# A minibinder for a GIY-YIG nuclease family protein

Target sequence: MKGSYILVVFIQKNITVIIGALGTINFKKGLYFYIGSAMGNSGAATLINRVKRHTSPLENKKIHWHIDYLLNDKNSCICCLYLIPSLQNLECSVANELLNISDGYINKFGSSDCYCISHLLYFKDFKHLNKLFQ

Starting binder: VNYSDLFRKAVEILEDISGQQLTLIVPSEDGGEPRRLDFFKKDGKLYVRSYPASDDPSEAEPEEVPFDEDFSFFRRLLRLLR

Structure prediction before any mutation:
């Protein structure tokens, strides 16, 4: 199954993490929405298998994406998930909608494949969840 | 698309994480707005609620997901979405 997804990552205190080629990034405590897509027909590039990979312990996977560096930090965890089955890749459009209502973003995080400023968006609290996909 | 298999696998992911909720965004076949399916944990039990994406989630009555891995529950859930 093809689709796009959102990982809601909670960072429990201010941290500094090296994010691959993006270098050293400071993260405030709070909620971070990571948007990705899985547009394969089978195997690891399917929606479910991609999300299962992100939720798996890092010891079971090699670091590949920017999000892998962040999820490796003990102060980060996935607290909520959004799964969006679709034949269209919605990653960029979802990232743009979330950017418009976000409290901040991490520049160029996860966005090498599109025009978006960022695919990792900061939210102070959960109030904006009800506005998602309106 | 096999939504019964999707729902079962979504529950498996939710059970494997420390997080409390997983939401599926399902397109409407009637050309209407998408529906949200929230799978969430409460008091050691697993629940699901379904509602139009524009609605307040508090207006949707959650239903306990059966402990068994019986596909009949997920097929009934699909009928509610159609």
């Amino acid at each position: 199954m093809k689709g796009s997804y959102i990982l809601v990552v909670f960072i429990q205190k201010n941290i500094t993490v090296i994010i691959g080629a993006l270098g050293t990034i400071n993260f405030k405590k709070g909620l971070y929405f990571y948007i990705g897509s899985a547009m394969g027909n089978s195997g690891a590039a399917t929606l479910i298998n991609r999300v299962k990979r992100h939720t798996s312990p890092l010891e079971n996977k090699k670091i590949h994406w920017h999000i892998d560096y962040l999820l490796n930090d003990k102060n980060s965890c996935i607290c909520c998930l959004y799964l969006i089955p679709s034949l269209q890749n919605l990653e960029c459009s979802v990232a743009n909608e979330l950017l418009n209502i976000s409290d901040g973003y991490i520049n160029k995080f996860g966005s090498s494949d599109c025009y978006c400023i960022s695919h990792l968006l900061y939210f102070k609290d959960f109030k904006h969840l009800n506005k998602l996909f309106q | 698309v096999n939504y019964s298999d999707l729902f079962r696998k979504a529950v498996e992911i939710l059970e494997d994480i420390s997080g409390q909720q997983l939401t599926l965004i399902v397109p409407s076949e009637d050309g209407g707005e998408p529906r949200r399916l929230d799978f969430f944990k409460k008091d050691g039990k697993l629940y699901v609620r379904s509602y139009p994406a524009s609605d307040d989630p508090s207006e949707a009555e959650p239903e306990e997901v059966p402990f068994d891995e019986d596909f009949s529950f997920f097929r009934r859930l699909l009928r509610l979405l159609r």

All structures and binding outcomes here were computed by a model; none was measured.

## The first strand and the loop before it

Step 1. If the binder took on L22->E, its engagement with the target was predicted to be severely impaired. L22, in the binder's first strand, had rested against target L81 and L83, whereas the variant could not be placed reliably. A carboxylate probably fitted poorly between these leucines, which offered nothing to compensate for its lost water. The starting design remained the incumbent.

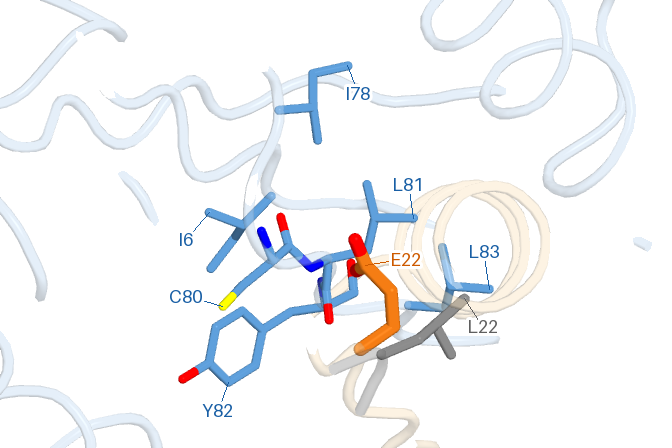
L22->E laid onto the earlier pose near target L81 and L83, with the old side chain gray, the new one orange and target residues blue. Dashes in these pictures mark polar contacts in a single prediction; some don't hold up in repeat predictions, and the text doesn't count them.

Step 2. The L24->F/I25->Y variant was compared with the incumbent, and its predicted binding was judged far worse. Binder L24 had touched target L83, while I25 had formed a backbone hydrogen bond with L83 and lain against target I84 and F133. No dependable pose emerged. Either ring might have crowded the paired strands, and both were discarded.

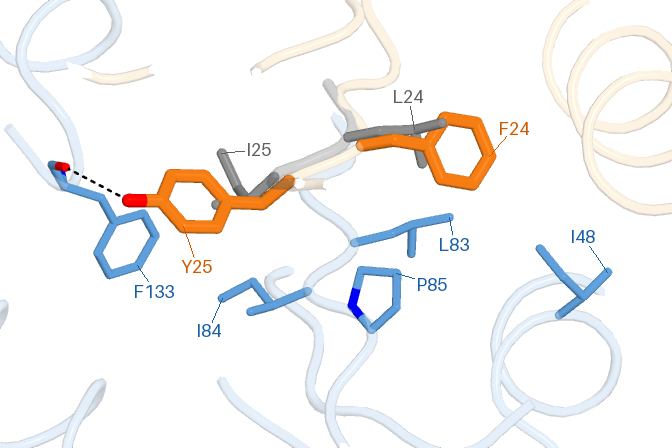
L24->F/I25->Y near target L83, I84 and F133.

Step 3. The Q20->L replacement reduced predicted affinity for the target and was dropped. Binder Q20, in the loop before the strand, had been hydrogen-bonded to target C79, backbone to backbone. Leucine could in principle make that bond too, so the old contact did not explain the loss, and the new pose was too uncertain to read.

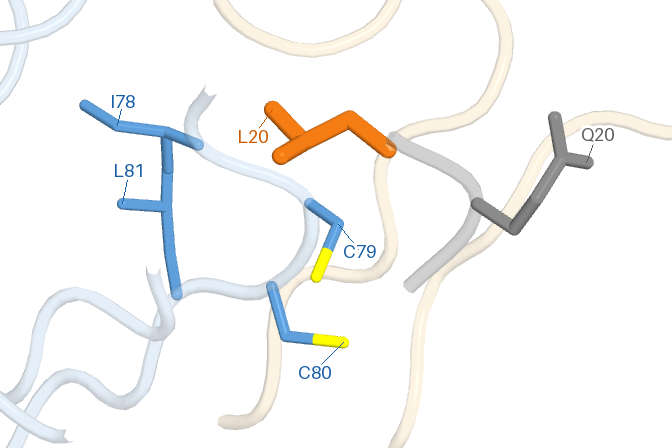
Q20->L near target I78, C79, C80 and L81.

## The first helix and its neighbours

Step 4. In the K9->Q/L22->V/Y47->W variant, the binder's modelled hold was stronger, making it the incumbent. In the binder's first helix, Q9 kept the contact with target I48 and added a hydrogen bond to target K52, plausibly helped by removing a positive charge near that lysine. Binder V22 still met target L81 and L83, while position 47, in the third strand, made no lasting contact before or after. Binder R36 also gained a bond to the target's N130 backbone. The credit could not be divided among the replacements.

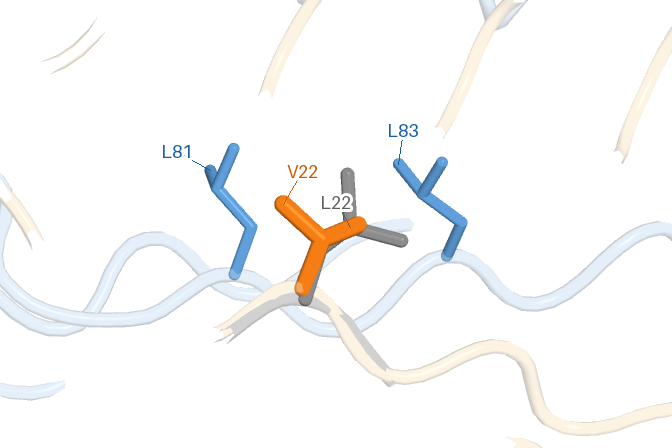
L22->V beside target L81 and L83.

Step 5. Note on L6->E/Q9->Y/E12->V: predicted binding went down sharply. In the incumbent's helix, L6 had covered target M1 and I48, Q9 had bonded to target K52, and E12 had formed a salt bridge with that lysine. The variant had no trustworthy pose and was set aside. Charging a hydrophobic position while replacing both polar partners of K52 probably mismatched this face.

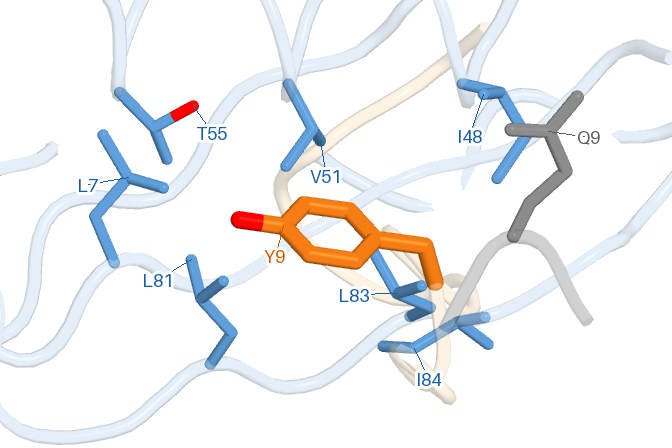
Q9->Y laid onto the earlier pose near target I48, V51 and L83.

Step 6. With I13->F/L24->K, the binder's engagement was expected to be greatly impaired. Binder I13 had reached from the helix to target V51 and K52, and L24 from the strand to target L83. The model found no convincing arrangement for the variant. Extra bulk in the helix or a charge against leucine could have been responsible, and neither was kept.

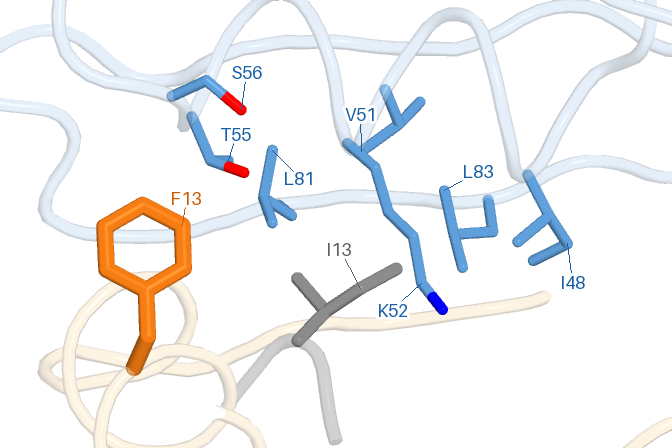
I13->F laid onto the earlier pose near target V51 and K52.

## The helix and the connecting loop

Step 7. Against the incumbent, the G19->L/F71->E variant was judged better in predicted binding and took its place. Binder G19 had offered a backbone hydrogen bond to target I78; L19 instead spread across target I78, C79, C80 and L81. Position 71, in the binder's second helix, stayed clear of the target. Covering this nonpolar stretch was the likelier benefit, although the replacements were not tested separately.

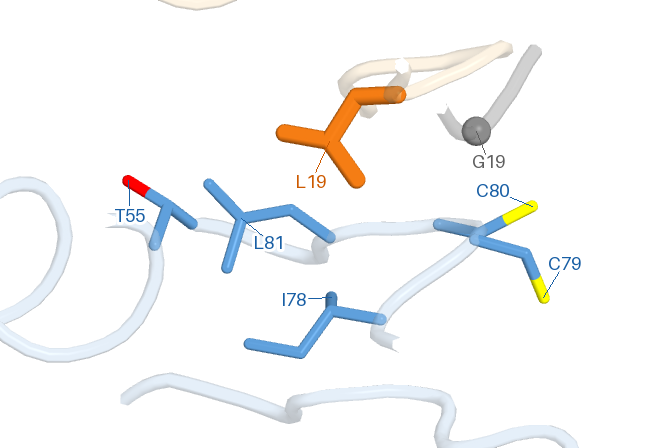
G19->L beside target I78, C79, C80 and L81.

Step 8. The L6->E/Q9->M replacements lowered computed affinity and were rejected. The pose shifted, with binder E6 meeting target M1 and P85 and leaving I48. Binder M9 lay against target M1, L47, I48 and L83 but gave up the bond to K52. Its broader hydrophobic reach apparently could not offset that loss, the new charge at position 6, or both.

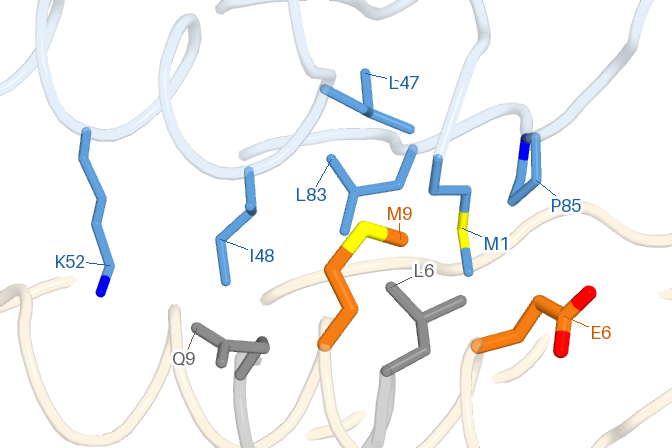
L6->E/Q9->M near target M1, I48, K52 and P85.

Step 9. In the I17->A variant, the binder's predicted hold was stronger, and this design became the incumbent. Binder I17 had by then lost any consistent target contact, whereas A17 settled against target T55. Binder Q20 also came to rest on target C79, although L19 left target C80 and L81. The small, helix-favoring alanine may have let this end of the helix seat more comfortably.

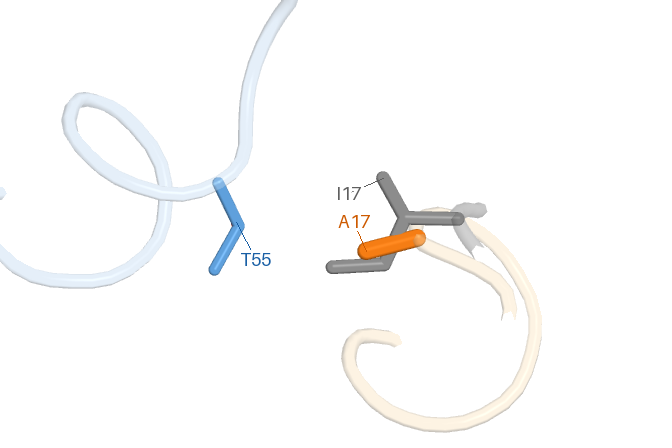
I17->A beside target T55.

## The strands and flanking loops

Step 10. Note on Q21->R/R75->D: modelled binding went down, so the incumbent stayed. In the binder's first strand, R21 preserved the backbone bond to target L81, touched target C80 and hydrogen-bonded to target Y82. Position 75, in the second helix, remained off the interface, and binder P27 lost target I84. The contacts gave no clear explanation, though the charge reversal at 75 might have affected the binder's fold.

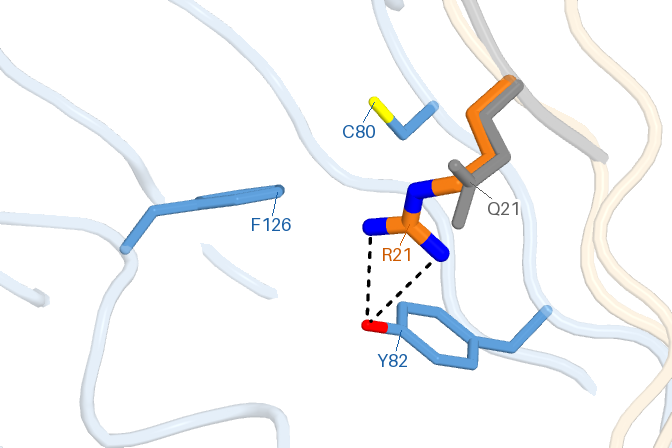
Q21->R near target C80, Y82 and F126.

Step 11. If the binder took on R36->L, its engagement was predicted to be roughly preserved. From the binder's second strand, R36 had hydrogen-bonded to the backbone of target N130 and L132; L36 simply leaned on N130. Those bonds therefore seemed dispensable, perhaps because water competed for them at the rim. The incumbent was retained.

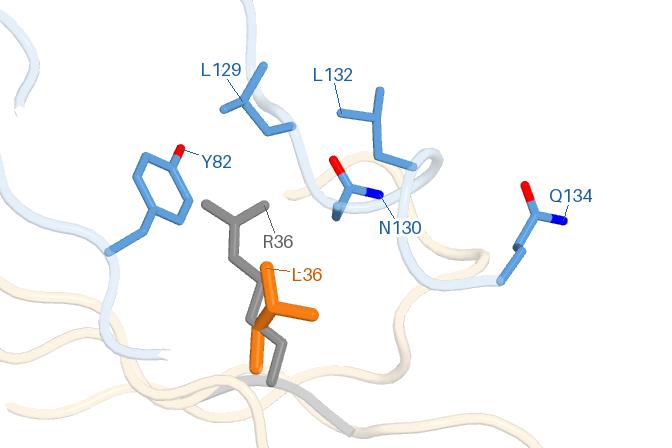
R36->L near target L129, N130 and L132.

Step 12. The L19->V/P27->F/R36->A variant was judged about equivalent to the incumbent in predicted binding and was not adopted. Binder V19 exchanged target I78 and C79 for L81. In the loop after the binder's first strand, F27 kept target I84 and added L90, while A36 lost touch with the target. Gains and losses may have cancelled, and arginine again looked optional at 36.

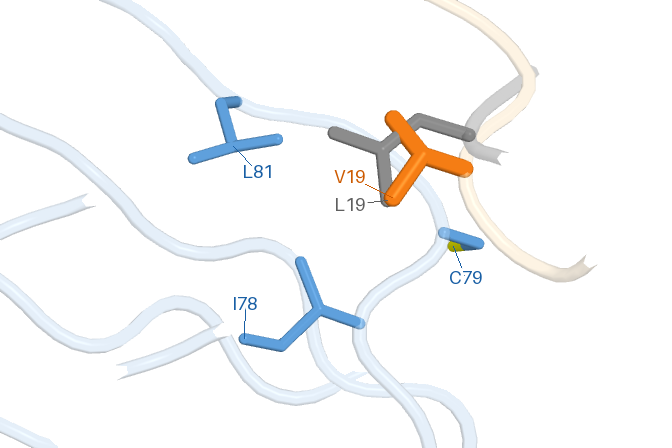
L19->V near target I78, C79 and L81.

## Across the helix and strand face

Step 13. The L6->R/V22->I/I25->L replacements greatly reduced predicted affinity and were discarded. Binder R6 still touched target M1, and I22 still met target L81 and L83. Binder L25 kept its backbone bond and target I84 and F133, but lost Y82. Binder Q9 also stopped bonding to target K52. These modest differences hardly accounted for so large a fall, though the charge at 6 and altered branching along the strand were both suspects.

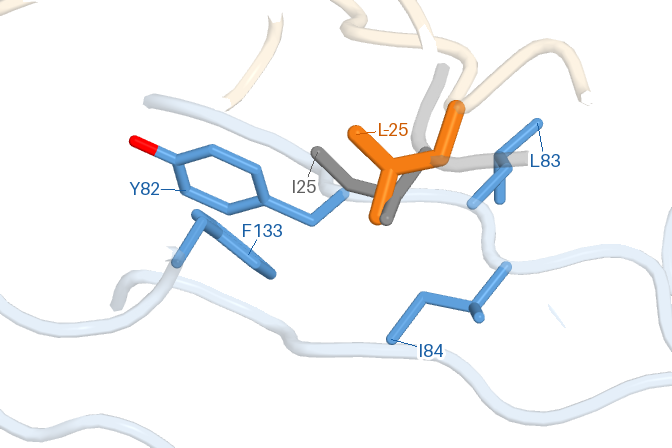
I25->L beside target Y82, L83, I84 and F133.

Step 14. In the L19->I/Q21->M/P34->G variant, the computed hold was weaker, and the incumbent stood. Binder I19 kept target I78 and traded C79 for T55 and L81, while M21 preserved the backbone bond to L81. Binder G34 lost the proline's faint contact with target F133, and binder A17 left target T55. Rearranged packing or a floppier loop at 34 could have contributed.

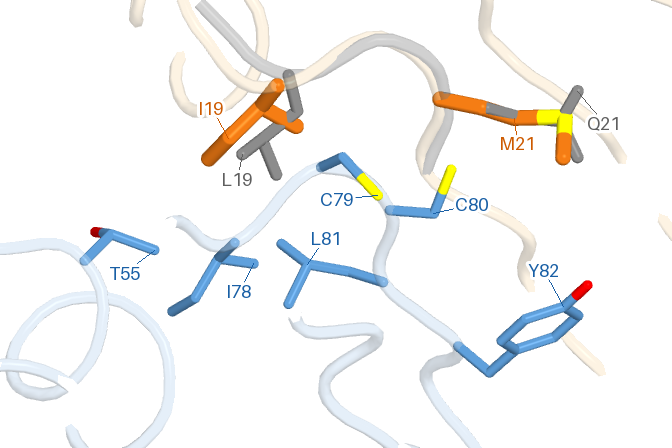
L19->I/Q21->M near target T55, I78, C79 and L81.

Step 15. Note on E12->A/A17->Q/L24->F: predicted binding went down steeply, and none was kept. Binder A12 could not form the salt bridge to target K52. Binder Q17 stayed against target T55 and added a bond to its backbone, while F24 still touched target L83. The missing charge pair was a plausible cause, but phenylalanine at 24 had also featured in the large loss at step 2.

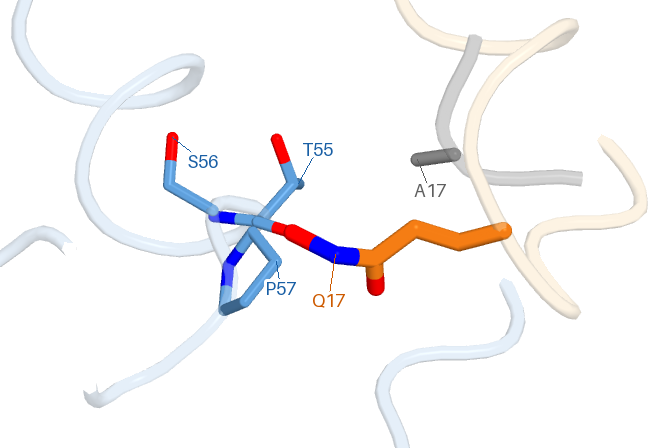
A17->Q near target T55, S56 and P57.

Step 16. With L6->W/T23->L/L24->V, engagement was expected to be heavily impaired, leaving the incumbent in place. Binder W6 extended beyond target M1 to L47, I48, L83 and P85. Binder L23 kept the backbone bonds to target L81 and L83 and the contact with Y82, but V24 moved from L83 to P85. The large indole may have competed with the binder's own strand for room around target L83.

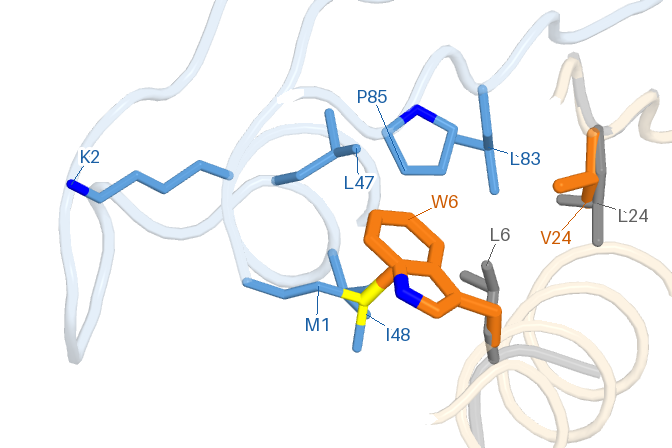
L6->W/L24->V near target M1, I48, L83 and P85.

Step 17. The Q9->G/A17->S/Q21->Y variant was judged far worse than the incumbent in predicted binding and was rejected. Binder G9 only grazed target I48 and lost the bond to K52, while S17 left target T55. The backbone bonds from binder positions 20 and 21 to target C79 and L81 also disappeared. Glycine and serine may have loosened the helix as the strand pairing frayed.

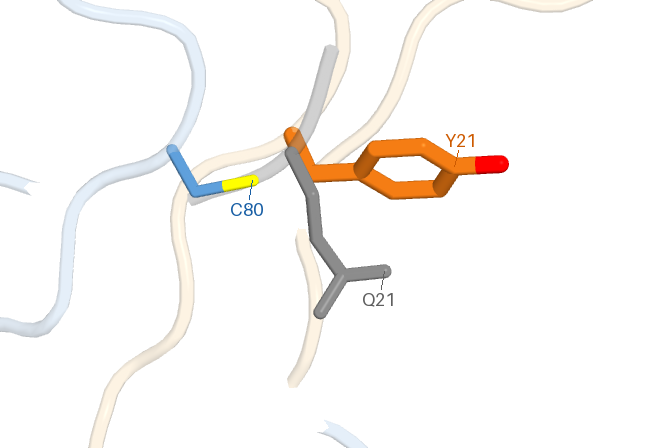
Q21->Y near target C80.

## The whole complex

The best design came from step 9 and carried K9->Q/I17->A/G19->L/L22->V/Y47->W/F71->E. It was predicted to bind far better than the start, with a confidently modelled interface.

Final binder: VNYSDLFRQAVEILEDASLQQVTLIVPSEDGGEPRRLDFFKKDGKLWVRSYPASDDPSEAEPEEVPFDEDESFFRRLLRLLR

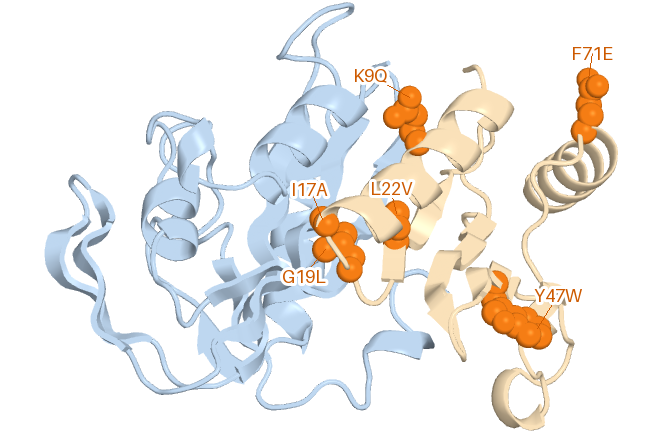
The final complex, with the target pale blue, the binder pale orange and side chains that differ from the start as orange spheres.

## What this target wants

The predictions favored a binder whose residues 20, 21, 23 and 25 paired through their backbone with target C79, L81 and L83. Aliphatic side chains supported that pairing: valine or leucine at binder 22, leucine at 24 and isoleucine at 25, covering target L81 through I84 and F133. In the binder's loop, leucine at 19 and glutamine at 20 suited the edge at target I78 and C79.

On the binder's helix, the favored pattern was leucine at 6 against target M1, glutamine at 9 and glutamate at 12 toward target K52, isoleucine at 13 against target K52 and L81, and a small alanine at 17 against target T55. Binder position 36 was tolerant.

The clearest things to avoid were glutamate at binder 22 and leucine at 20, each unfavorable alone. Charges or added bulk at 6 and 24, and removal of the polar partners of target K52, also accompanied predicted losses, though only in combined replacements. Extra contacts did not by themselves bring better predicted binding.